Ranking minibinder variants against a Novosphingobium tail assembly chaperone

The target is the tail assembly chaperone E/41/14-like protein from Novosphingobium.

Target sequence: MTDTTPAPAQAPASKSVVVTLAEPIKREGGDIASLTIRKPKGGDLRGTKLTDLVAADVDAVAKVIPRITTPAIVAHEFYGLEADDFAEVVGTVVGFFLNQAQREAMQAMTAA

Starting binder sequence: SKTKRDLAEAQKLQVRLIAKLDKLAASPAGEDPEEDAKTVKEIKDIIAELEKYLKNKKIRKYVIAVHVGGKILLDTILAIKAANQ

Computed backbone of the complex, before any changes:
Amino acid sequence: MTDTTPAPAQAPASKSVVVTLAEPIKREGGDIASLTIRKPKGGDLRGTKLTDLVAADVDAVAKVIPRITTPAIVAHEFYGLEADDFAEVVGTVVGFFLNQAQREAMQAMTAA
Amino acid sequence: SKTKRDLAEAQKLQVRLIAKLDKLAASPAGEDPEEDAKTVKEIKDIIAELEKYLKNKKIRKYVIAVHVGGKILLDTILAIKAANQ
Repeated sequence: MTDTTPAPAQAPASKSVVVTLAEPIKREGGDIASLTIRKPKGGDLRGTKLTDLVAADVDAVAKVIPRITTPAIVAHEFYGLEADDFAEVVGTVVGFFLNQAQREAMQAMTAA
Repeated sequence: SKTKRDLAEAQKLQVRLIAKLDKLAASPAGEDPEEDAKTVKEIKDIIAELEKYLKNKKIRKYVIAVHVGGKILLDTILAIKAANQ
């Protein structure tokens, strides 16, 4: 029995996001069907510029991804994601640097 | 596929956006206000062009990230330039 089943209970902070992959990552020992991506800490950003991460720079995100994913995935697995999974992962990572109002403002533009 | 093509186009816009943001950030405050205004317009045009891809629900989260991130960086650079004039 796993405890990874999403609960409906409200989380007090968006410290982690579960991304279900439309195309699982193939690995010896079992495919990865979902990633838990946690909010980066300062050490996780080592070797990157914060402005690159805010700008959704793919190479900057690729450096951070192995440090903040569970199971941890490596850069070539990130680069190999299908387009929809890639977009979900990158958008999730950048979202940790944006506040809720900033994300909602963009979504309101698409509703108009 | 259409999603792969739309993502590739959005990524090209992101690369152009970063290049223009870097150009604006490197420009000394108050030295060439007409060139800075041109660069700001180019950045805003790229951000507006990204909006075309918001209808592709599969890549929407990426497009939102680039759009909002670009706007934040533009506003930040302009605030720094205003403080240094």

All structures and outcomes here come from computed predictions, not from measurements.

1. Q: Would you expect His67Ile, in binder helix 3, to destabilise the complex? A: No, predicted stability stays about the same, and the starting design remains the running best. Histidine and isoleucine both rest against target Met109, so this contact seems to need no particular ring or polar group.

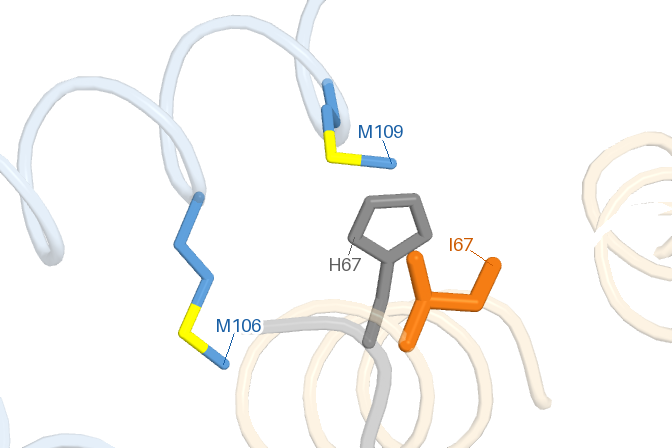
His67Ile beside target Met106 and Met109, with the old side chain in gray, the new one in orange and target residues in blue. Here and below, any dashes link polar atoms that lie close in one sampled model; the discussion ignores those that don't recur across predictions.

2. Q: Could Ala65Trp, in helix 3, weaken the interaction with the target? A: Yes, it is predicted to weaken it greatly, so alanine stays. Its methyl group lies against target Val94, whereas the tryptophan variant cannot be placed reliably on the target. The large indole ring probably has no room here.

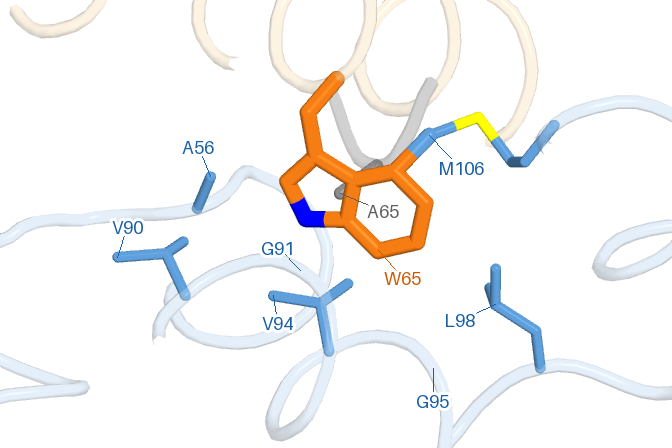
Ala65Trp with target Gly91, Val94, Leu98 and Met106.

3. Q: How should the Ile64Ala variant, also in helix 3, rank against the running best? A: Above it in predicted binding, and it becomes the running best. Isoleucine touches target Met106, while alanine meets both Met106 and Met109. Nearby, binder Lys61 gains target Thr110, and binder Val68 gains target Ala105 and Met109. Trimming the side chain may let this target helix settle closer to the binder.

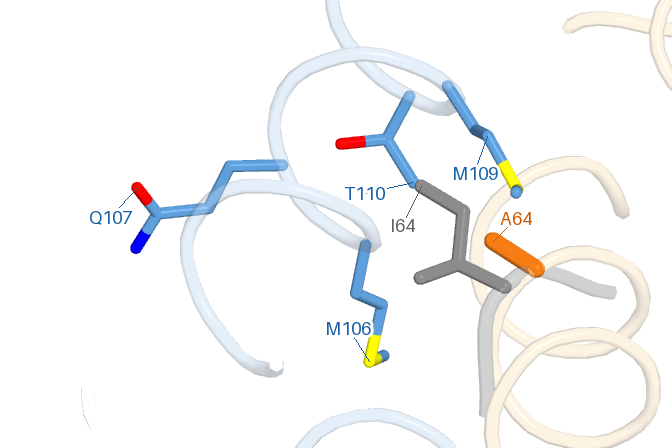
Ile64Ala with target Met106, Met109 and Thr110.

4. Q: Would you expect Tyr62Val, in helix 3, to destabilise the complex? A: Yes, the complex is predicted to be less stable, and tyrosine is kept. Its ring lies against target Phe86, Ala87 and Val90, but valine falls short of Phe86. Binder Lys61 also loses target Thr110. A new hydrogen bond from binder Gln14 to the backbone of target Ala56 apparently cannot make up for the lost packing.

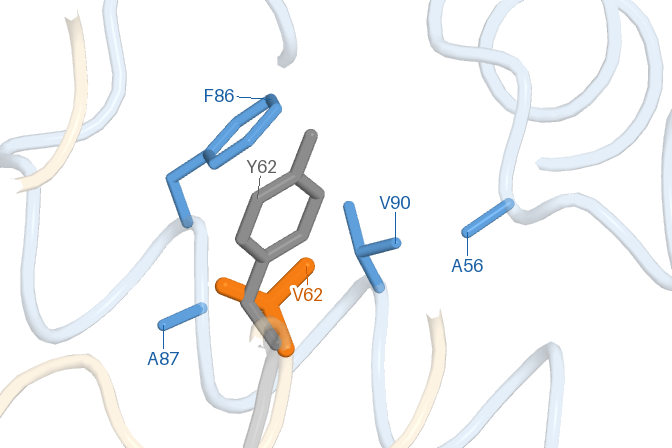
Tyr62Val with target Phe86, Ala87 and Val90.

5. Q: Could Tyr62Trp weaken the interaction? A: Yes, predicted binding is far weaker, and the running best stands. Tryptophan keeps tyrosine's partners, reaches target Val58 and forms a hydrogen bond to the backbone of target Ala56, as does binder Gln14. Binder Ile18 gains target Asp57, while binder Lys61 loses target Met106. These mostly richer contacts do not explain the drop, though the larger ring may fit only under strain.

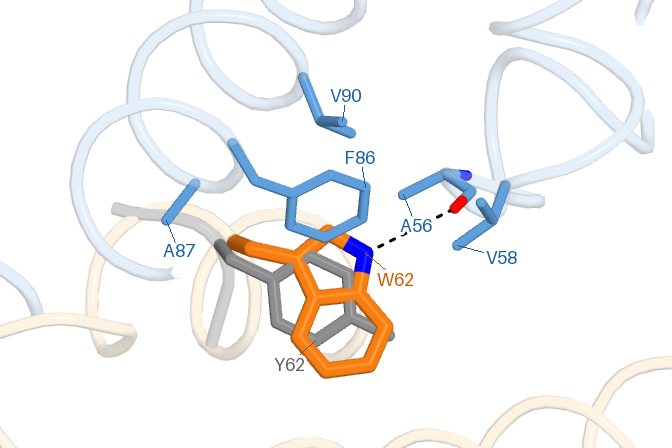
Tyr62Trp with target Ala56, Val58, Phe86 and Val90.

6. Q: How should Ile72Phe, further along helix 3, rank against the running best? A: Above it, by prediction, so it is carried forward with Ile64Ala. Isoleucine touches only target Gln102. Phenylalanine keeps that contact and extends to target Val54, and binder Val68 regains a contact with target Gln102. The benefit could come from the added packing or from removing isoleucine, whose branch next to the backbone restricts how it sits in a helix.

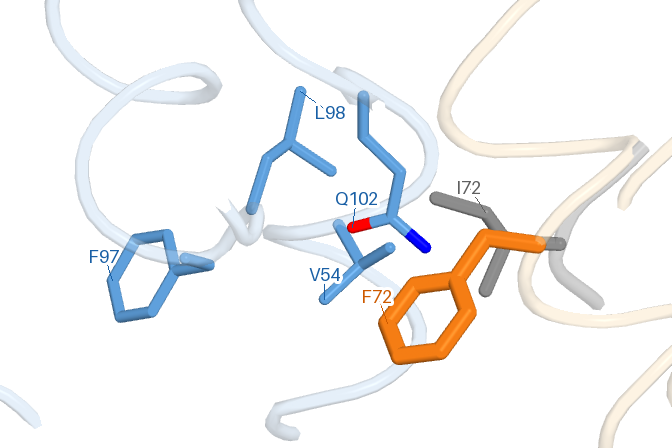
Ile72Phe with target Val54, Leu98 and Gln102.

7. Q: Would you expect Tyr62Gln to destabilise the complex? A: Yes, computed stability falls sharply, so the substitution is dropped. Glutamine still touches target Phe86, Ala87 and Val90. Binder Lys61 gains a hydrogen bond to target Thr92, and binder Gln11 loses target Val58. A flexible polar amide is probably a poor replacement for an aromatic ring on this nonpolar patch, even with the same neighbours.

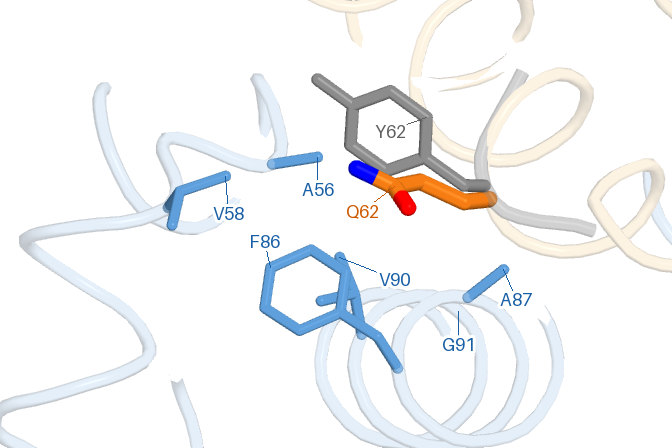
Tyr62Gln with target Phe86, Ala87 and Val90.

8. Q: Could Ala65Leu weaken the interaction? A: Yes, it is expected to weaken it greatly, and alanine remains. In the running best, alanine touches target Val94 and Met106, and leucine adds Gly91 and Leu98. However, binder Arg60, Lys61 and Phe72 lose their packing with target Met109, Glu88 and Val54, respectively. Losses on both sides of the substitution suggest that the extra bulk props helix 3 away from the target.

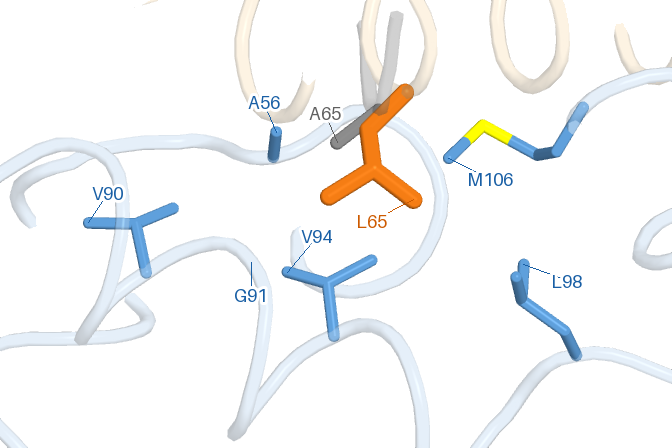
Ala65Leu with target Gly91, Val94, Leu98 and Met106.

9. Q: How should Ala65Trp rank now that the running best carries Ile64Ala+Ile72Phe? A: Far below it in predicted binding, so it is not kept. Alanine's fit against target Val94 and Met106 gives way to a complex with no dependable arrangement. Shrinking the neighbouring binder residue does not appear to have made space for tryptophan.

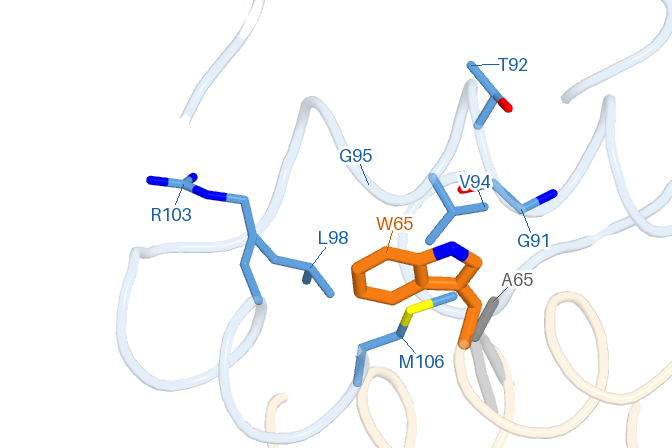
Ala65Trp with target Val94, Gly95, Leu98 and Met106.

10. Q: Would you expect Lys61Tyr, early in helix 3, to destabilise the complex? A: No, modelled stability is about the same, and lysine stays. Tyrosine covers the same target residues, Glu88, Gly91, Met106 and Thr110, but cannot form lysine's salt bridge to Glu88. Binder Arg60 also loses target Met109. Either the charge pair contributes little or the ring's packing offsets its loss.

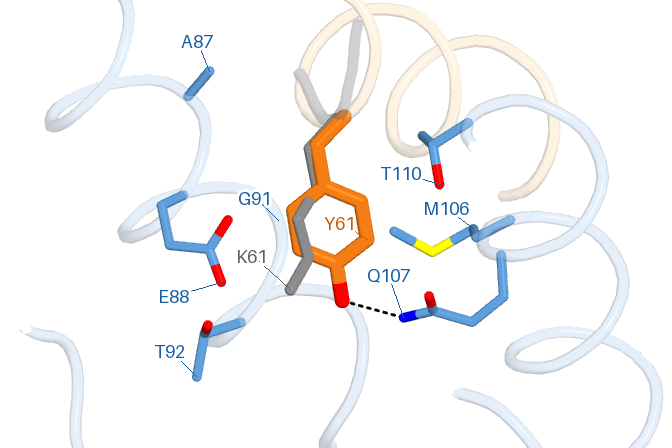
Lys61Tyr with target Glu88, Gly91, Met106 and Thr110.

11. Q: Could Thr3Met, near the start of helix 1, weaken the interaction? A: Yes, weaker binding is predicted, and threonine is retained. Threonine only grazes target Ala83, whereas methionine lies against Ala83 and Asp84, and binder Lys58 gains a salt bridge to that aspartate. These gains leave the result unexplained, although a long nonpolar chain may be ill suited to a spot beside an acidic residue.

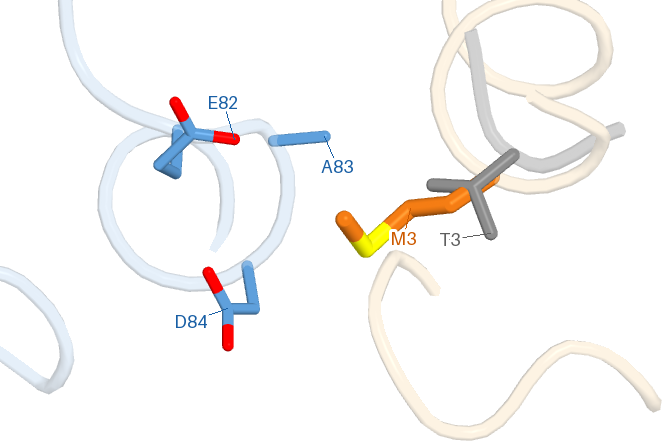
Thr3Met with target Glu82, Ala83 and Asp84.

12. Q: How should the Lys61Gln variant rank against the running best? A: About level in predicted binding, so nothing changes. Glutamine keeps target Glu88 and Thr110 and adds Ala87, but gives up Gly91, Met106 and the salt bridge. Binder Ala65 also loses target Met106. With both glutamine and tyrosine tolerated, the positive charge here looks dispensable.

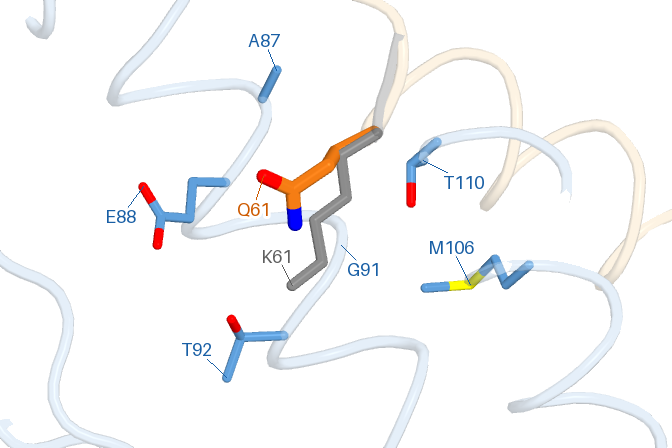
Lys61Gln with target Ala87, Glu88 and Thr110.

13. Q: Would you expect Lys58Trp, in the loop before helix 3, to destabilise the complex? A: No, stability is expected to stay similar, and the running best is unchanged. Either side chain leans on target Asp84, though with tryptophan binder Lys61 and Ala65 lose touch with target Met106. The loop seems to have room for bulk, but the ring finds no new partner.

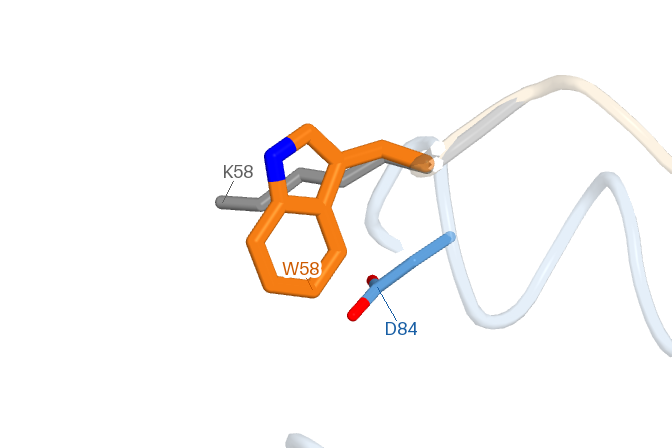
Lys58Trp with target Asp84.

14. Q: Could Phe72Leu weaken the interaction? A: Unlikely; predicted binding stays similar, and phenylalanine is kept. Leucine holds on to target Gln102 but no longer reaches Val54, so that contact is probably not the main reason phenylalanine outranks isoleucine. Leucine and phenylalanine both branch further from the backbone, which may suit this helical site better.

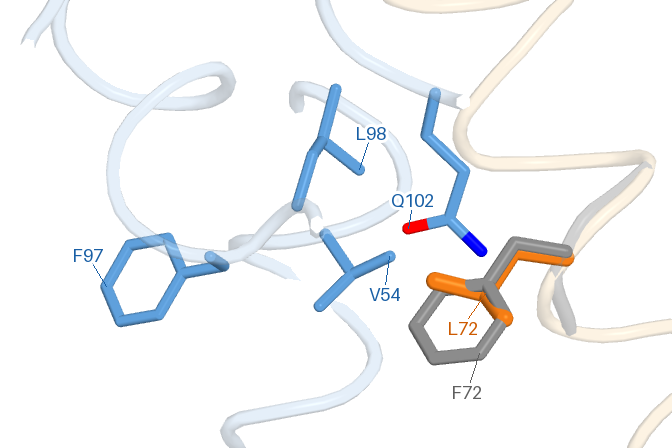
Phe72Leu with target Val54, Leu98 and Gln102.

15. Q: How should Asp22Trp, in helix 1, rank against the running best? A: Below it in computed binding, so aspartate stays. The substitution trades a salt bridge with target Lys49 for packing against target Thr51. Elsewhere, binder Ile59 meets target Ala87, binder Lys61 hydrogen-bonds to target Thr92, and binder Gln11 loses target Val58. The charge pair here is plausibly worth more than the contacts that replace it.

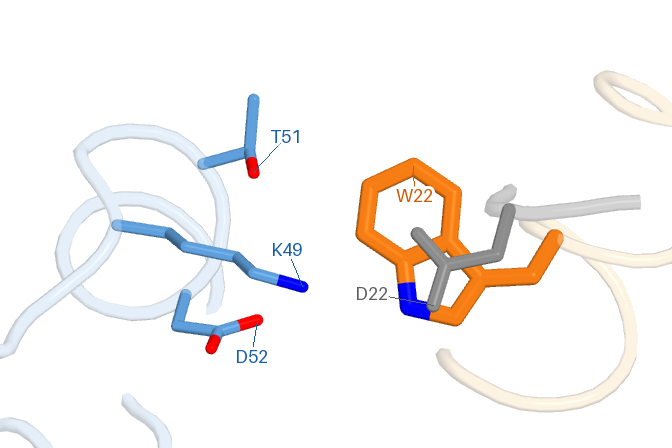
Asp22Trp with target Lys49, Thr51 and Asp52.

16. Q: Would you expect Tyr62Val to destabilise the complex with Ile64Ala+Ile72Phe in place? A: Yes, the predicted loss is large, and tyrosine remains. Valine again keeps target Ala87 and Val90 but misses Phe86. Binder Gln11 and Arg60 also lose target Val58 and Met109, respectively. New contacts from binder Gln14, Ile59 and Lys61 do not appear to compensate, which again points to the value of tyrosine's ring.

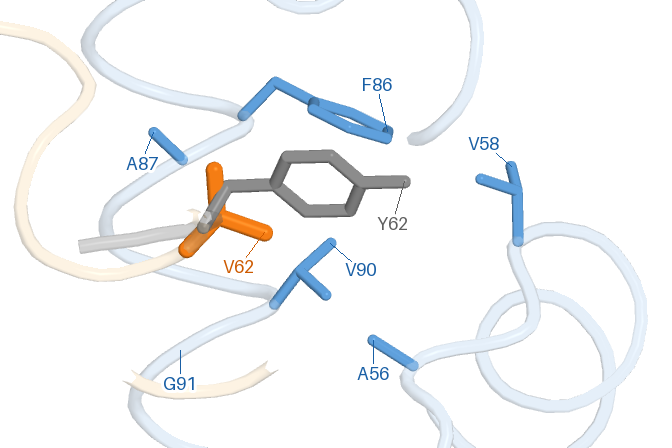
Tyr62Val with target Val58, Phe86, Ala87 and Val90.

17. Q: Could Ile18Lys, in helix 1, weaken the interaction? A: Unlikely; it is predicted to strengthen it, and the variant becomes the running best. Isoleucine touches only target Ala55. Lysine runs along target Thr51, Asp52 and Ala55 and forms a salt bridge with Asp52. Its reach and complementary charge seem to outweigh both the nearby positive charge of target Lys49 and the lost contact between binder Gln11 and target Val58.

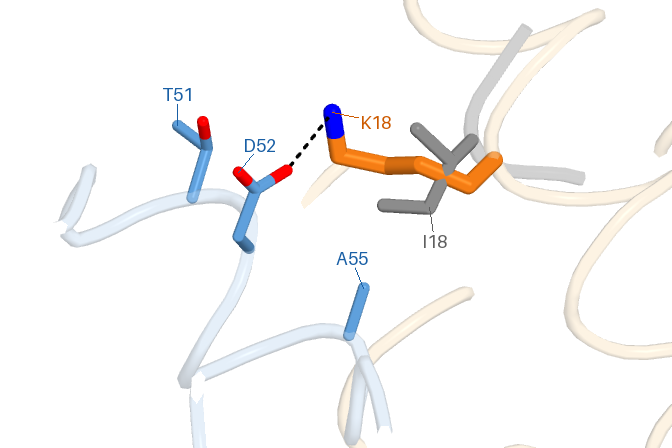
Ile18Lys with target Thr51, Asp52 and Ala55.

18. Q: How should Gly69Met, in helix 3, rank against the running best? A: Far below it in predicted binding, so glycine stays. Glycine only brushes target Val54, while methionine presses against Val54 and Leu98. Binder Ile59 gains target Ala87, but binder Lys61, Tyr62 and Phe72 lose target Thr110, Phe86 and Val54, respectively. Although methionine generally favours helices more than glycine does, its bulk probably disturbs how this helix lies on the target.

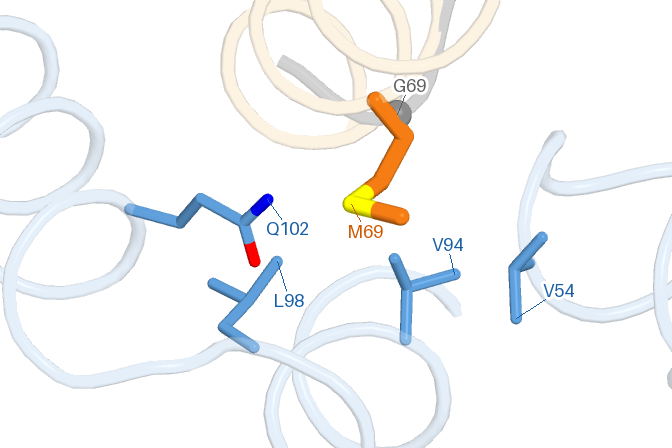
Gly69Met with target Val54, Val94 and Leu98.

The best design overall is Ile18Lys+Ile64Ala+Ile72Phe. It ranks far above the start in predicted binding, and its interface is modelled with confidence.

Final binder sequence: SKTKRDLAEAQKLQVRLKAKLDKLAASPAGEDPEEDAKTVKEIKDIIAELEKYLKNKKIRKYVAAVHVGGKFLLDTILAIKAANQ

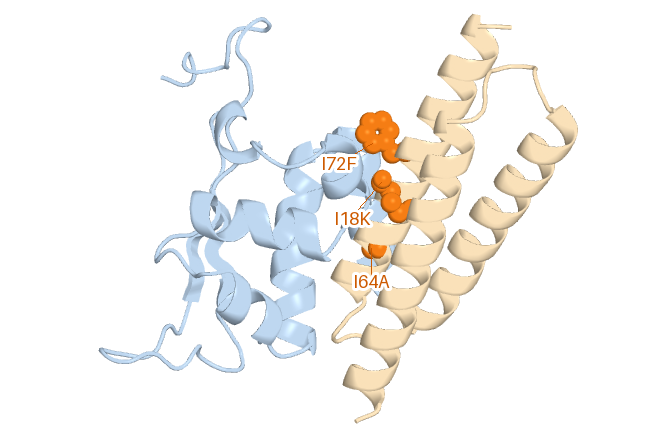
The whole final complex, with the target in pale blue, the binder in pale orange and the side chains of Ile18Lys+Ile64Ala+Ile72Phe as orange spheres.

Against this target, the predictions favour a binder whose helix 3 lies close along a largely nonpolar surface. That means small residues at binder positions 64, 65 and 69: alanine against target Met106 and Met109, alanine against target Val94, and glycine near target Val54. Binder position 62 does best with tyrosine against target Phe86, Ala87 and Val90, and position 72 with phenylalanine or leucine beside target Gln102. Binder Leu7, Val68 and Leu73 add nonpolar packing, and binder Gln14 hydrogen-bonds to the target backbone, though no variant tests these positions.

On helix 1, the predictions favour complementary charges, with binder Lys18 facing target Asp52 and binder Asp22 retained near target Lys49. Binder positions 58, 61 and 67 accept the substitutions tried without a clear gain. The choices predicted to harm binding are bulk at 65 or 69, valine, glutamine or tryptophan at 62, tryptophan at 22 and methionine at 3, even where the new side chain touches more of the target.